The target was an N-acetyltransferase domain-containing protein from Emiliania huxleyi.

Target sequence: MSPLGTALVLLHWPLAAAALWDLRALAVRPAAPSEAPVLLSRLVRERMNPLSVDPERFLVAWDEPNGIAAFGQIRPLGSDASELASLVVEPRYRGLGVGTMLAAKLLARHRSGADSSKPLYLVTLQRTQPFYERLGFAPVSSPPTEMRLEVAAGSVVARLAAGQNLVCMSSCQHDRKSDT

Starting minibinder sequence: MSINLSEEEQEKLEELFEELEEKFLELAEKGGELKDYIDAFDDAAEKYGFSREEAKAFMKFYFSLNRI

The two are predicted to dock like this:
Amino acid sequence: MSPLGTALVLLHWPLAAAALWDLRALAVRPAAPSEAPVLLSRLVRERMNPLSVDPERFLVAWDEPNGIAAFGQIRPLGSDASELASLVVEPRYRGLGVGTMLAAKLLARHRSGADSSKPLYLVTLQRTQPFYERLGFAPVSSPPTEMRLEVAAGSVVARLAAGQNLVCMSSCQHDRKSDT
Amino acid sequence: MSINLSEEEQEKLEELFEELEEKFLELAEKGGELKDYIDAFDDAAEKYGFSREEAKAFMKFYFSLNRI
């Protein structure tokens, strides 16, 4: 028996490191007001819009040794709808299910909150559509009126950037009566 | 709401976002507050001749597209 060889295999095996990952180690909570500057900084470094940060609307996934692992929000979309937005997973946490977990927590908070009867939308690039489909979103043929400015702006930016496609999606909620 | 931009306005929009990206990265490094970002945004939007609502909508989408 070779104790030294066994220890070396365990220490540098990438699959073993992935097997130690546990989403339950992350604490999901509302963002604190004092966290607004770090949310702003992280959005900017991810090349996302910093101007709509209201910490109350954010959930943060917190990894005690390392800090913020992910964050995202649900915000008002006009008076009659809500929008899932600003979902960011920090690079070292990508591919580990953190984004799915945080989005599910955001959805759960929405369903239990004052806006639970409002339809929930998002706009994303076509390449990320499968991620949101696994969360129960589906593309819509007609964007809601409140998102038309974003769709129009996206058409201008897509023309400037070449080849980008936008998808507006809504939470299906299994054809619940809330759609009517 | 539909947005129609001339070729000149499209060039100004590109310049706006290049300037905003530089300003926002500087603020991110310094630990800037929301009001600092809003002030930088308002100054730049005015400088390039865009309404606040137009510039805000474009910025939301433009930054998302450049995340690689």

All structures and outcomes described here were computed, not measured.

Applied to the starting design, which served as the first baseline, E21Q/A28L/E29Q/L65T was predicted to disfavor binding strongly. The binder's Gln21 exchanged a salt bridge with target Arg47 for packing on that residue and a hydrogen bond to the Val44 backbone. Leu65 had rested against target Leu125 and Val157, whereas Thr65 only grazed Met48. Leu28 extended to target Arg45, which position 29 no longer brushed. The lost charge pair and hydrophobic contacts may both have mattered, and the substitutions were discarded.

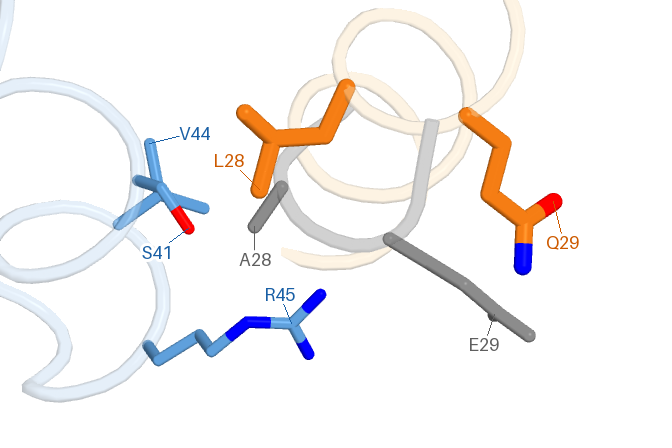
A28L and E29Q beside target Ser41, Val44 and Arg45, with old side chains in gray, new ones in orange and target residues in blue. Each close-up shows one of several predicted models, with close polar atoms joined by dashes; the text counts only contacts that most of the models share.

Following L25F/F61A, the binder was expected to bind much more tightly. Phe61, in its third helix, had lain against target Gly154 and Leu166, while Ala61 sat on Ala153. The binder's Met1, Ile3 and Glu53 gained contacts with target Ala152, Val156 and Leu149, respectively, suggesting that removing the ring let this target helix settle closer. Phe25, in the first helix, touched target Val44 more lightly than leucine had, and its contribution could not be separated. The pair entered the baseline.

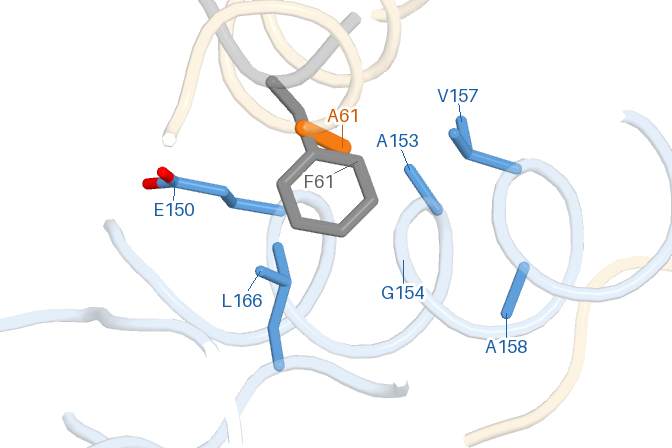
F61A among target Glu150, Ala153, Gly154, Val157, Ala158 and Leu166.

In comparison to this baseline, the candidate carrying F41H/F58V/L65F/I68G showed a large loss of predicted affinity. His41 preserved the second helix's contact with target Leu51, but Val58 reached only target Ala153, where Phe58 had also covered Val156. In the binder's C-terminal tail, Gly68 gave up target Leu87, Val89 and Phe131, while Phe65 spread from target Leu125 onto Gly154, Val157, Asn165 and Leu166. This broader packing evidently did not rescue the combination.

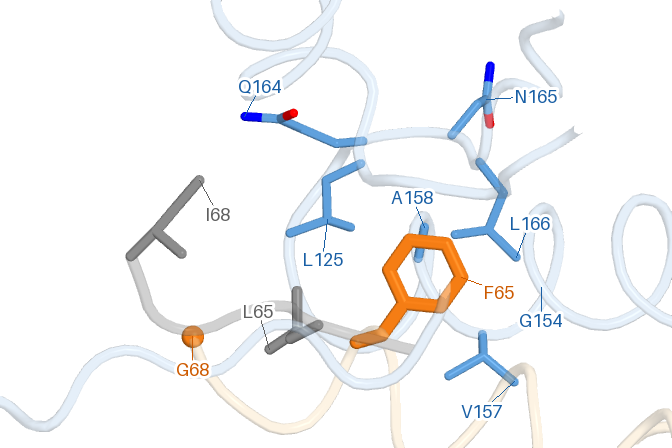
L65F and I68G, with the old binder laid onto the new pose, near target Leu125, Gly154, Val157, Asn165 and Leu166.

Once I3W/L5V/A28N/L34F was in the sequence, computed affinity was much lower. Near the binder's N terminus, Trp3 lost the contact that isoleucine had made with target Val156, although Val5 now leaned on that residue. Asn28 added a hydrogen bond to target Ser41, but the binder's Phe24 left Val44, and Phe34 held target Leu51 without Leu40. Poorer hydrophobic fit along both target helices was a plausible cause.

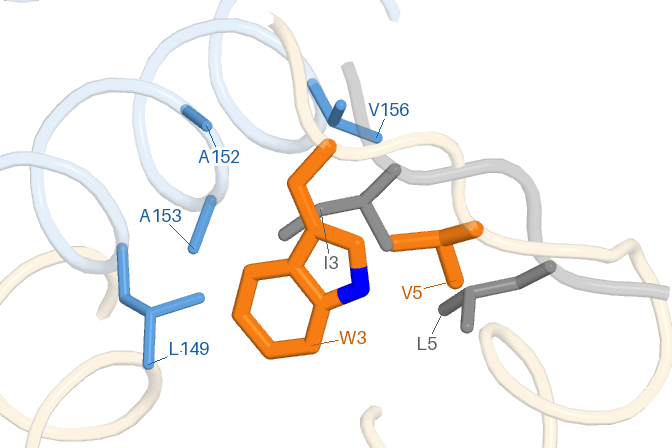
I3W and L5V against target Leu149, Ala152, Ala153 and Val156.

Applied to the baseline, E21L/A28D/A57Q/F63E disfavored modelled binding. Polar contacts appeared at several sites: Asp28 paired with target Arg45, Glu63 paired with target Arg75, and Gln57 bonded to the backbone of target Glu146. However, Leu21 could not keep the salt bridge to target Arg47, and position 63 lost both its packing on that arginine and its backbone hydrogen bond with target Asn49. Because charged groups must shed water to pair, the new bridges may have repaid little of this loss.

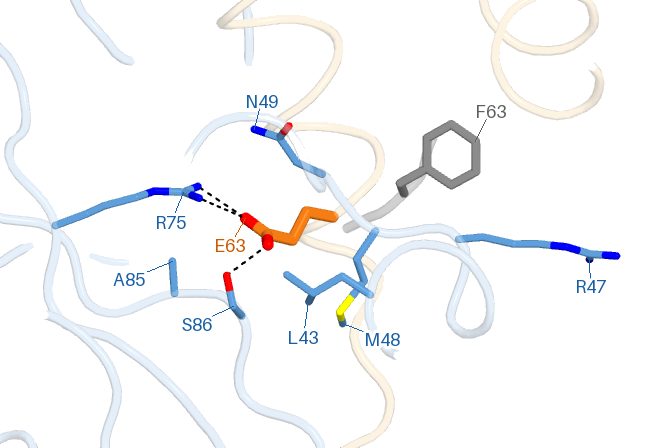
F63E near target Arg47, Met48, Asn49, Arg75 and Ser86.

Following F41A/L65A, the binder was predicted to hold the target less tightly. Ala41 still met target Leu51, but Ala65 only skimmed target Leu125 and Arg127, where leucine had packed against Leu125. The backbone hydrogen bond between the binder's Phe63 and target Asn49 also disappeared. Trimming two hydrophobic side chains probably buried less surface and loosened the tail, and the baseline was retained.

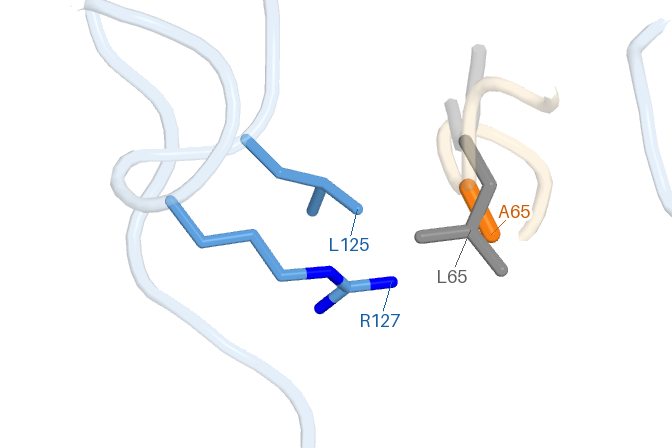
L65A beside target Leu125 and Arg127.

Relative to the baseline, the candidate with E21Y/Y37F/K60R/I68K showed a marked drop in computed affinity. Tyr21 lay on target Val44 and Arg47 and bonded to the Met48 backbone, at the expense of the Arg47 salt bridge. Phe37 kept the contacts of tyrosine. Arg60 added a salt bridge to target Glu83 while remaining near the like-charged Arg75, and Lys68 left the hydrophobic patch that isoleucine had occupied. No single cause stood out, although replacing Glu21 had again accompanied a decline.

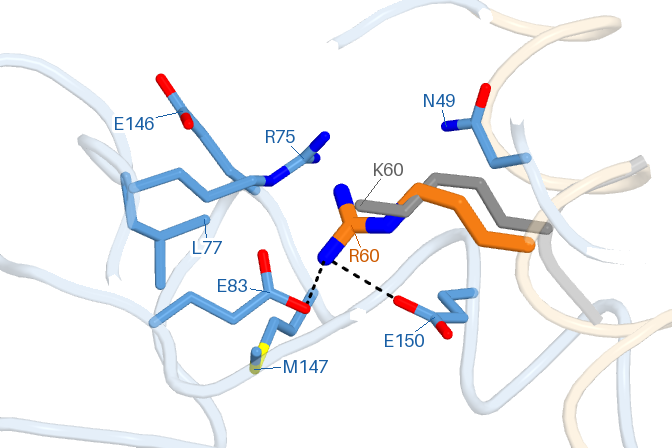
K60R among target Asn49, Arg75, Glu83 and Glu150.

With Q10D/L13R/F17G/F24L in the first helix, expected affinity was far lower. Asp10 traded packing on target Leu160 for a salt bridge with Arg159, while Arg13 found no stable partner. Gly17 lost the ring that had met target Val157, and Leu24 kept target Val44 but no longer reached Pro50. The candidate thus shed nonpolar contact along the helix, which a flexible glycine may also have destabilized.

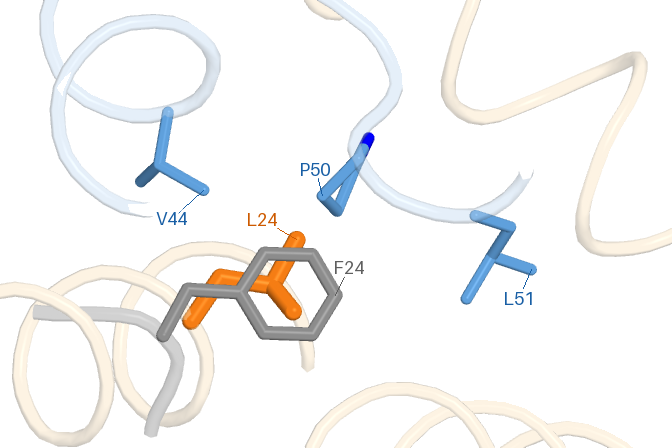
F24L beside target Val44, Pro50 and Leu51.

Applied to the baseline, F41H/I68M was approximately binding-neutral in the prediction. His41 rested on target Leu51 as phenylalanine had. Met68 made none of the contacts of Ile68 with target Leu87, Val89 and Phe131, which suggested that these were dispensable and were unlikely to explain the earlier losses by themselves. Neither substitution was carried forward from this candidate.

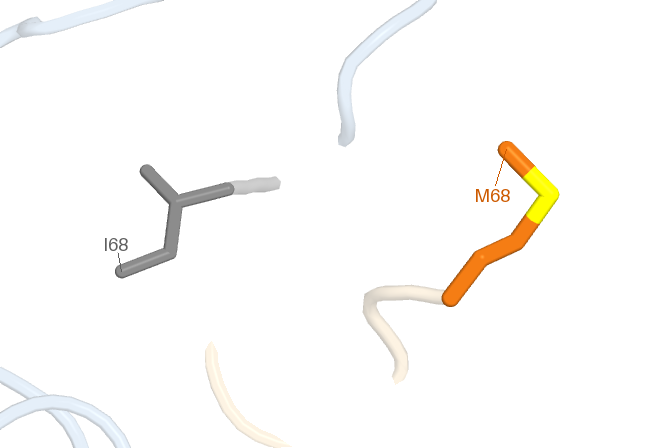
I68M, with the old binder laid onto the new pose and no target residue close enough to be drawn.

Following K56R/M59V, both in the third helix, the binder was expected to bind more tightly. Local contacts did not explain this: neither lysine nor arginine at position 56 engaged the target consistently, and Val59 touched target Asn49 and Leu51 more lightly than methionine had. Elsewhere, the binder's Phe24 gained target Leu51 and its Tyr62 formed a hydrogen bond to target Arg47, so the benefit may have been indirect. This candidate became the baseline.

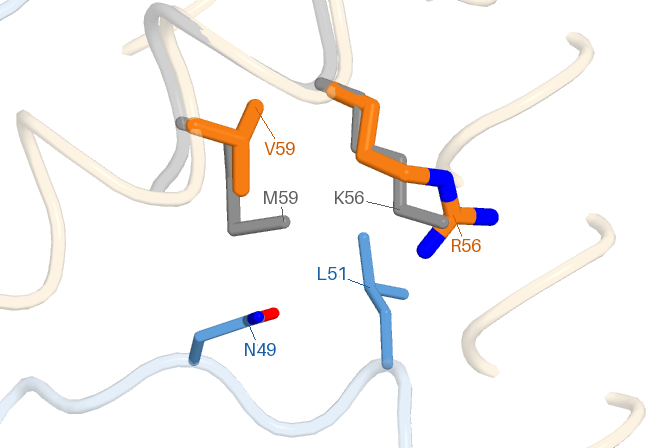
M59V and K56R near target Asn49 and Leu51.

In comparison to the updated baseline, the binder carrying L34F/F63M lost predicted affinity. Phe34 kept target Leu40 and Leu51 and added Ser52 and Val53. Met63 stayed on target Arg47 and Met48 but lost both packing and the backbone hydrogen bond with Asn49, and the bond from the binder's Tyr62 to Arg47 vanished too. The ring at position 63 may help to align the tail with this target loop, although Phe34 could also have been responsible.

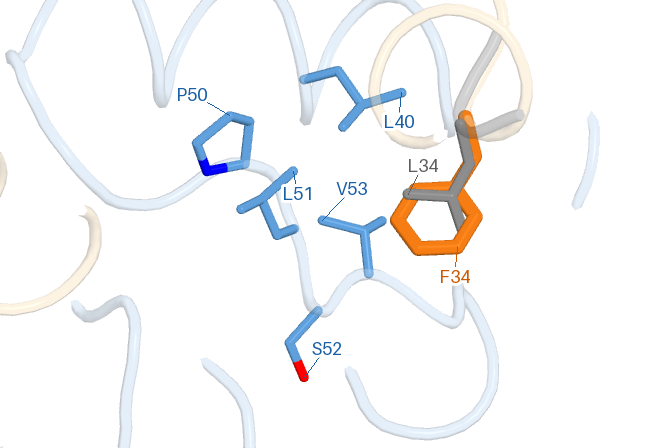
L34F among target Leu40, Pro50, Leu51, Ser52 and Val53.

Once F41H/Y62W/L65R/N66R was in the sequence, modelled affinity was higher. Leu65 and Asn66 had by then made only glancing contacts. Arg65 formed a salt bridge with target Glu46, lay against Met48 and made backbone hydrogen bonds with Arg47 and Arg127, despite the nearby positive charge of target Arg94. Arg66 packed against target Leu125 and Val157 and bonded to the Gln164 backbone. Trp62 gave up the hydrogen bond to target Arg47 but covered Ala161 as well as Val157, and His41 remained on target Leu51. Arginine, with its long nonpolar stem and charged tip, plausibly suited this mixed surface, though no substitution was tested alone. All four joined the baseline.

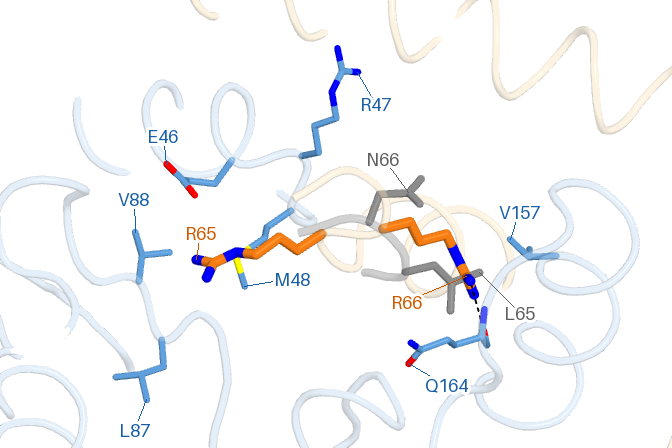
L65R and N66R, with the old binder laid onto the new pose, near target Glu46, Arg47, Met48, Val157 and Gln164.

Introduced into that baseline, G32E/R56S was computed to be roughly neutral for binding. Glu32, in the loop between the first two helices, only brushed target Pro37 and Leu40, as glycine had. Ser56 lost the contact of arginine with target Leu51, and the salt bridge from the binder's Lys60 to target Glu150 disappeared, so neither interaction seemed essential. The baseline was left as it stood.

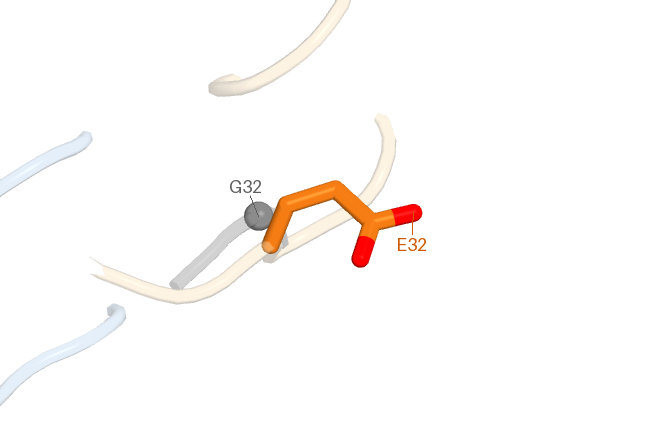
G32E, with no target residue near enough to be drawn.

Following A57G/R65S, the binder was predicted to bind far less tightly. Ser65 replaced the whole arginine network, including the salt bridge to target Glu46, with a backbone hydrogen bond to target Gln164. Gly57 only grazed target Leu149, on which alanine had packed, and the binder's Glu53 also lost that residue. Either a repositioned tail or a third helix weakened by glycine could have accounted for the result.

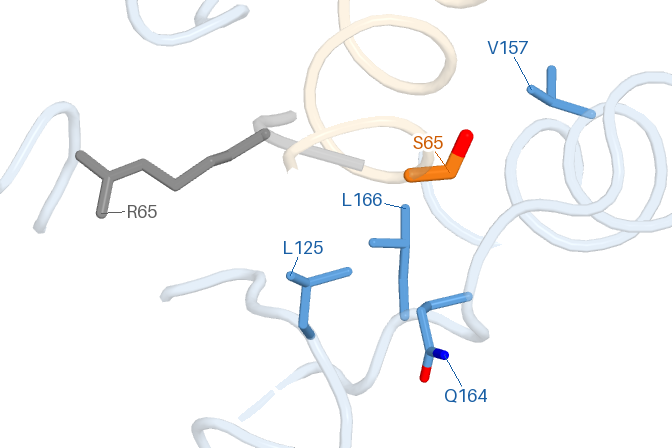
R65S, with the old binder laid onto the new pose, near target Leu125, Val157, Gln164 and Leu166.

Compared with the baseline, the candidate carrying G32A/S64M showed a loss of expected affinity. Ala32 remained at the edge of the interface. Met64 found hydrophobic contact with target Val123, Thr124 and Leu166 but lacked the backbone hydrogen bond that Ser64 had made with target Arg47. The binder's Trp62 also left target Val157 and Ala161, and its Val59 left Leu51, suggesting that accommodating methionine displaced neighboring residues.

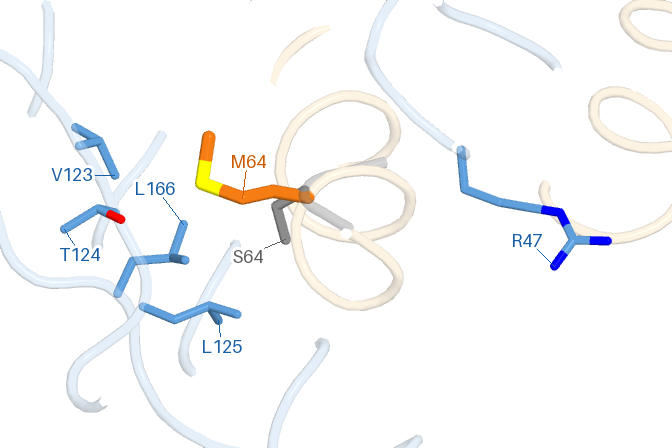
S64M among target Arg47, Val123, Thr124, Leu125 and Leu166.

Once A28L/I38V/A61K/R67L was introduced, predicted affinity was much lower. The candidate could not be placed reliably on the target, so its contacts were unknown. In the baseline, Ala28 had fitted against target Ser41 and Val44, and Ala61 against target Ala153 and Val157, while Ile38 grazed target Leu51 and Arg67 lay on target Arg47. Crowding at the two alanine sites was a reasonable but unconfirmed explanation, and the substitutions were dropped.

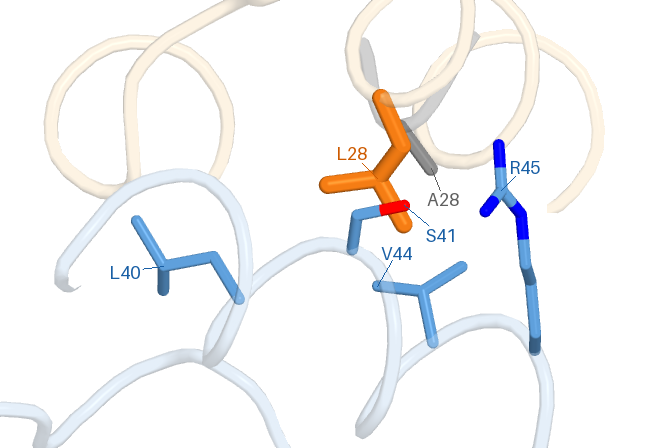
A28L, with the variant laid onto the earlier design's pose, beside target Leu40, Ser41, Val44 and Arg45.

The best design overall therefore carried L25F/F41H/K56R/M59V/F61A/Y62W/L65R/N66R. Its interface was modelled with confidence, and its predicted binding was far better than that of the starting design.

Final sequence: MSINLSEEEQEKLEELFEELEEKFFELAEKGGELKDYIDAHDDAAEKYGFSREEARAFVKAWFSRRRI

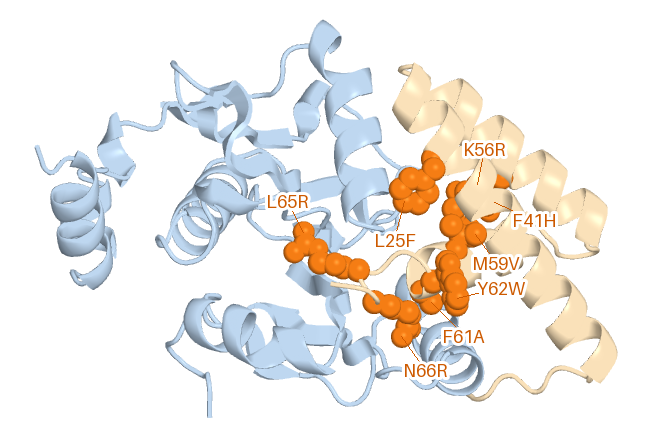
The final complex, with the target in pale blue, the binder in pale orange and side chains that differ from the start as orange spheres.

Taken together, the predictions favored a binder that covered two largely hydrophobic target surfaces and secured its tail along the loop around target Arg47. On the target helix from Leu149 to Ala161, they favored alanine at binder positions 57 and 61, surrounded by the larger Ile3, Phe17, Phe58 and Trp62. On target Leu40, Val44, Pro50 and Leu51, they favored the binder's Phe24, Leu34 and Tyr37 beside a small Ala28, with either phenylalanine or histidine at position 41. Around the target loop, the preferred binder residues were an acidic Glu21 facing Arg47, Phe63 and Ser64 making backbone hydrogen bonds, and Arg65 reaching Glu46, with Arg66 on the neighboring nonpolar surface. Binder positions 32, 56 and 68 appeared to tolerate some change.

The predictions disfavored candidates that enlarged binder position 28 or 61, put glycine into a contacting helix, replaced Glu21 or Phe63, or shortened the side chain at position 65. Added contacts often failed to compensate when established ones were lost. Because substitutions always came in groups, each of these preferences remained an inference from combinations.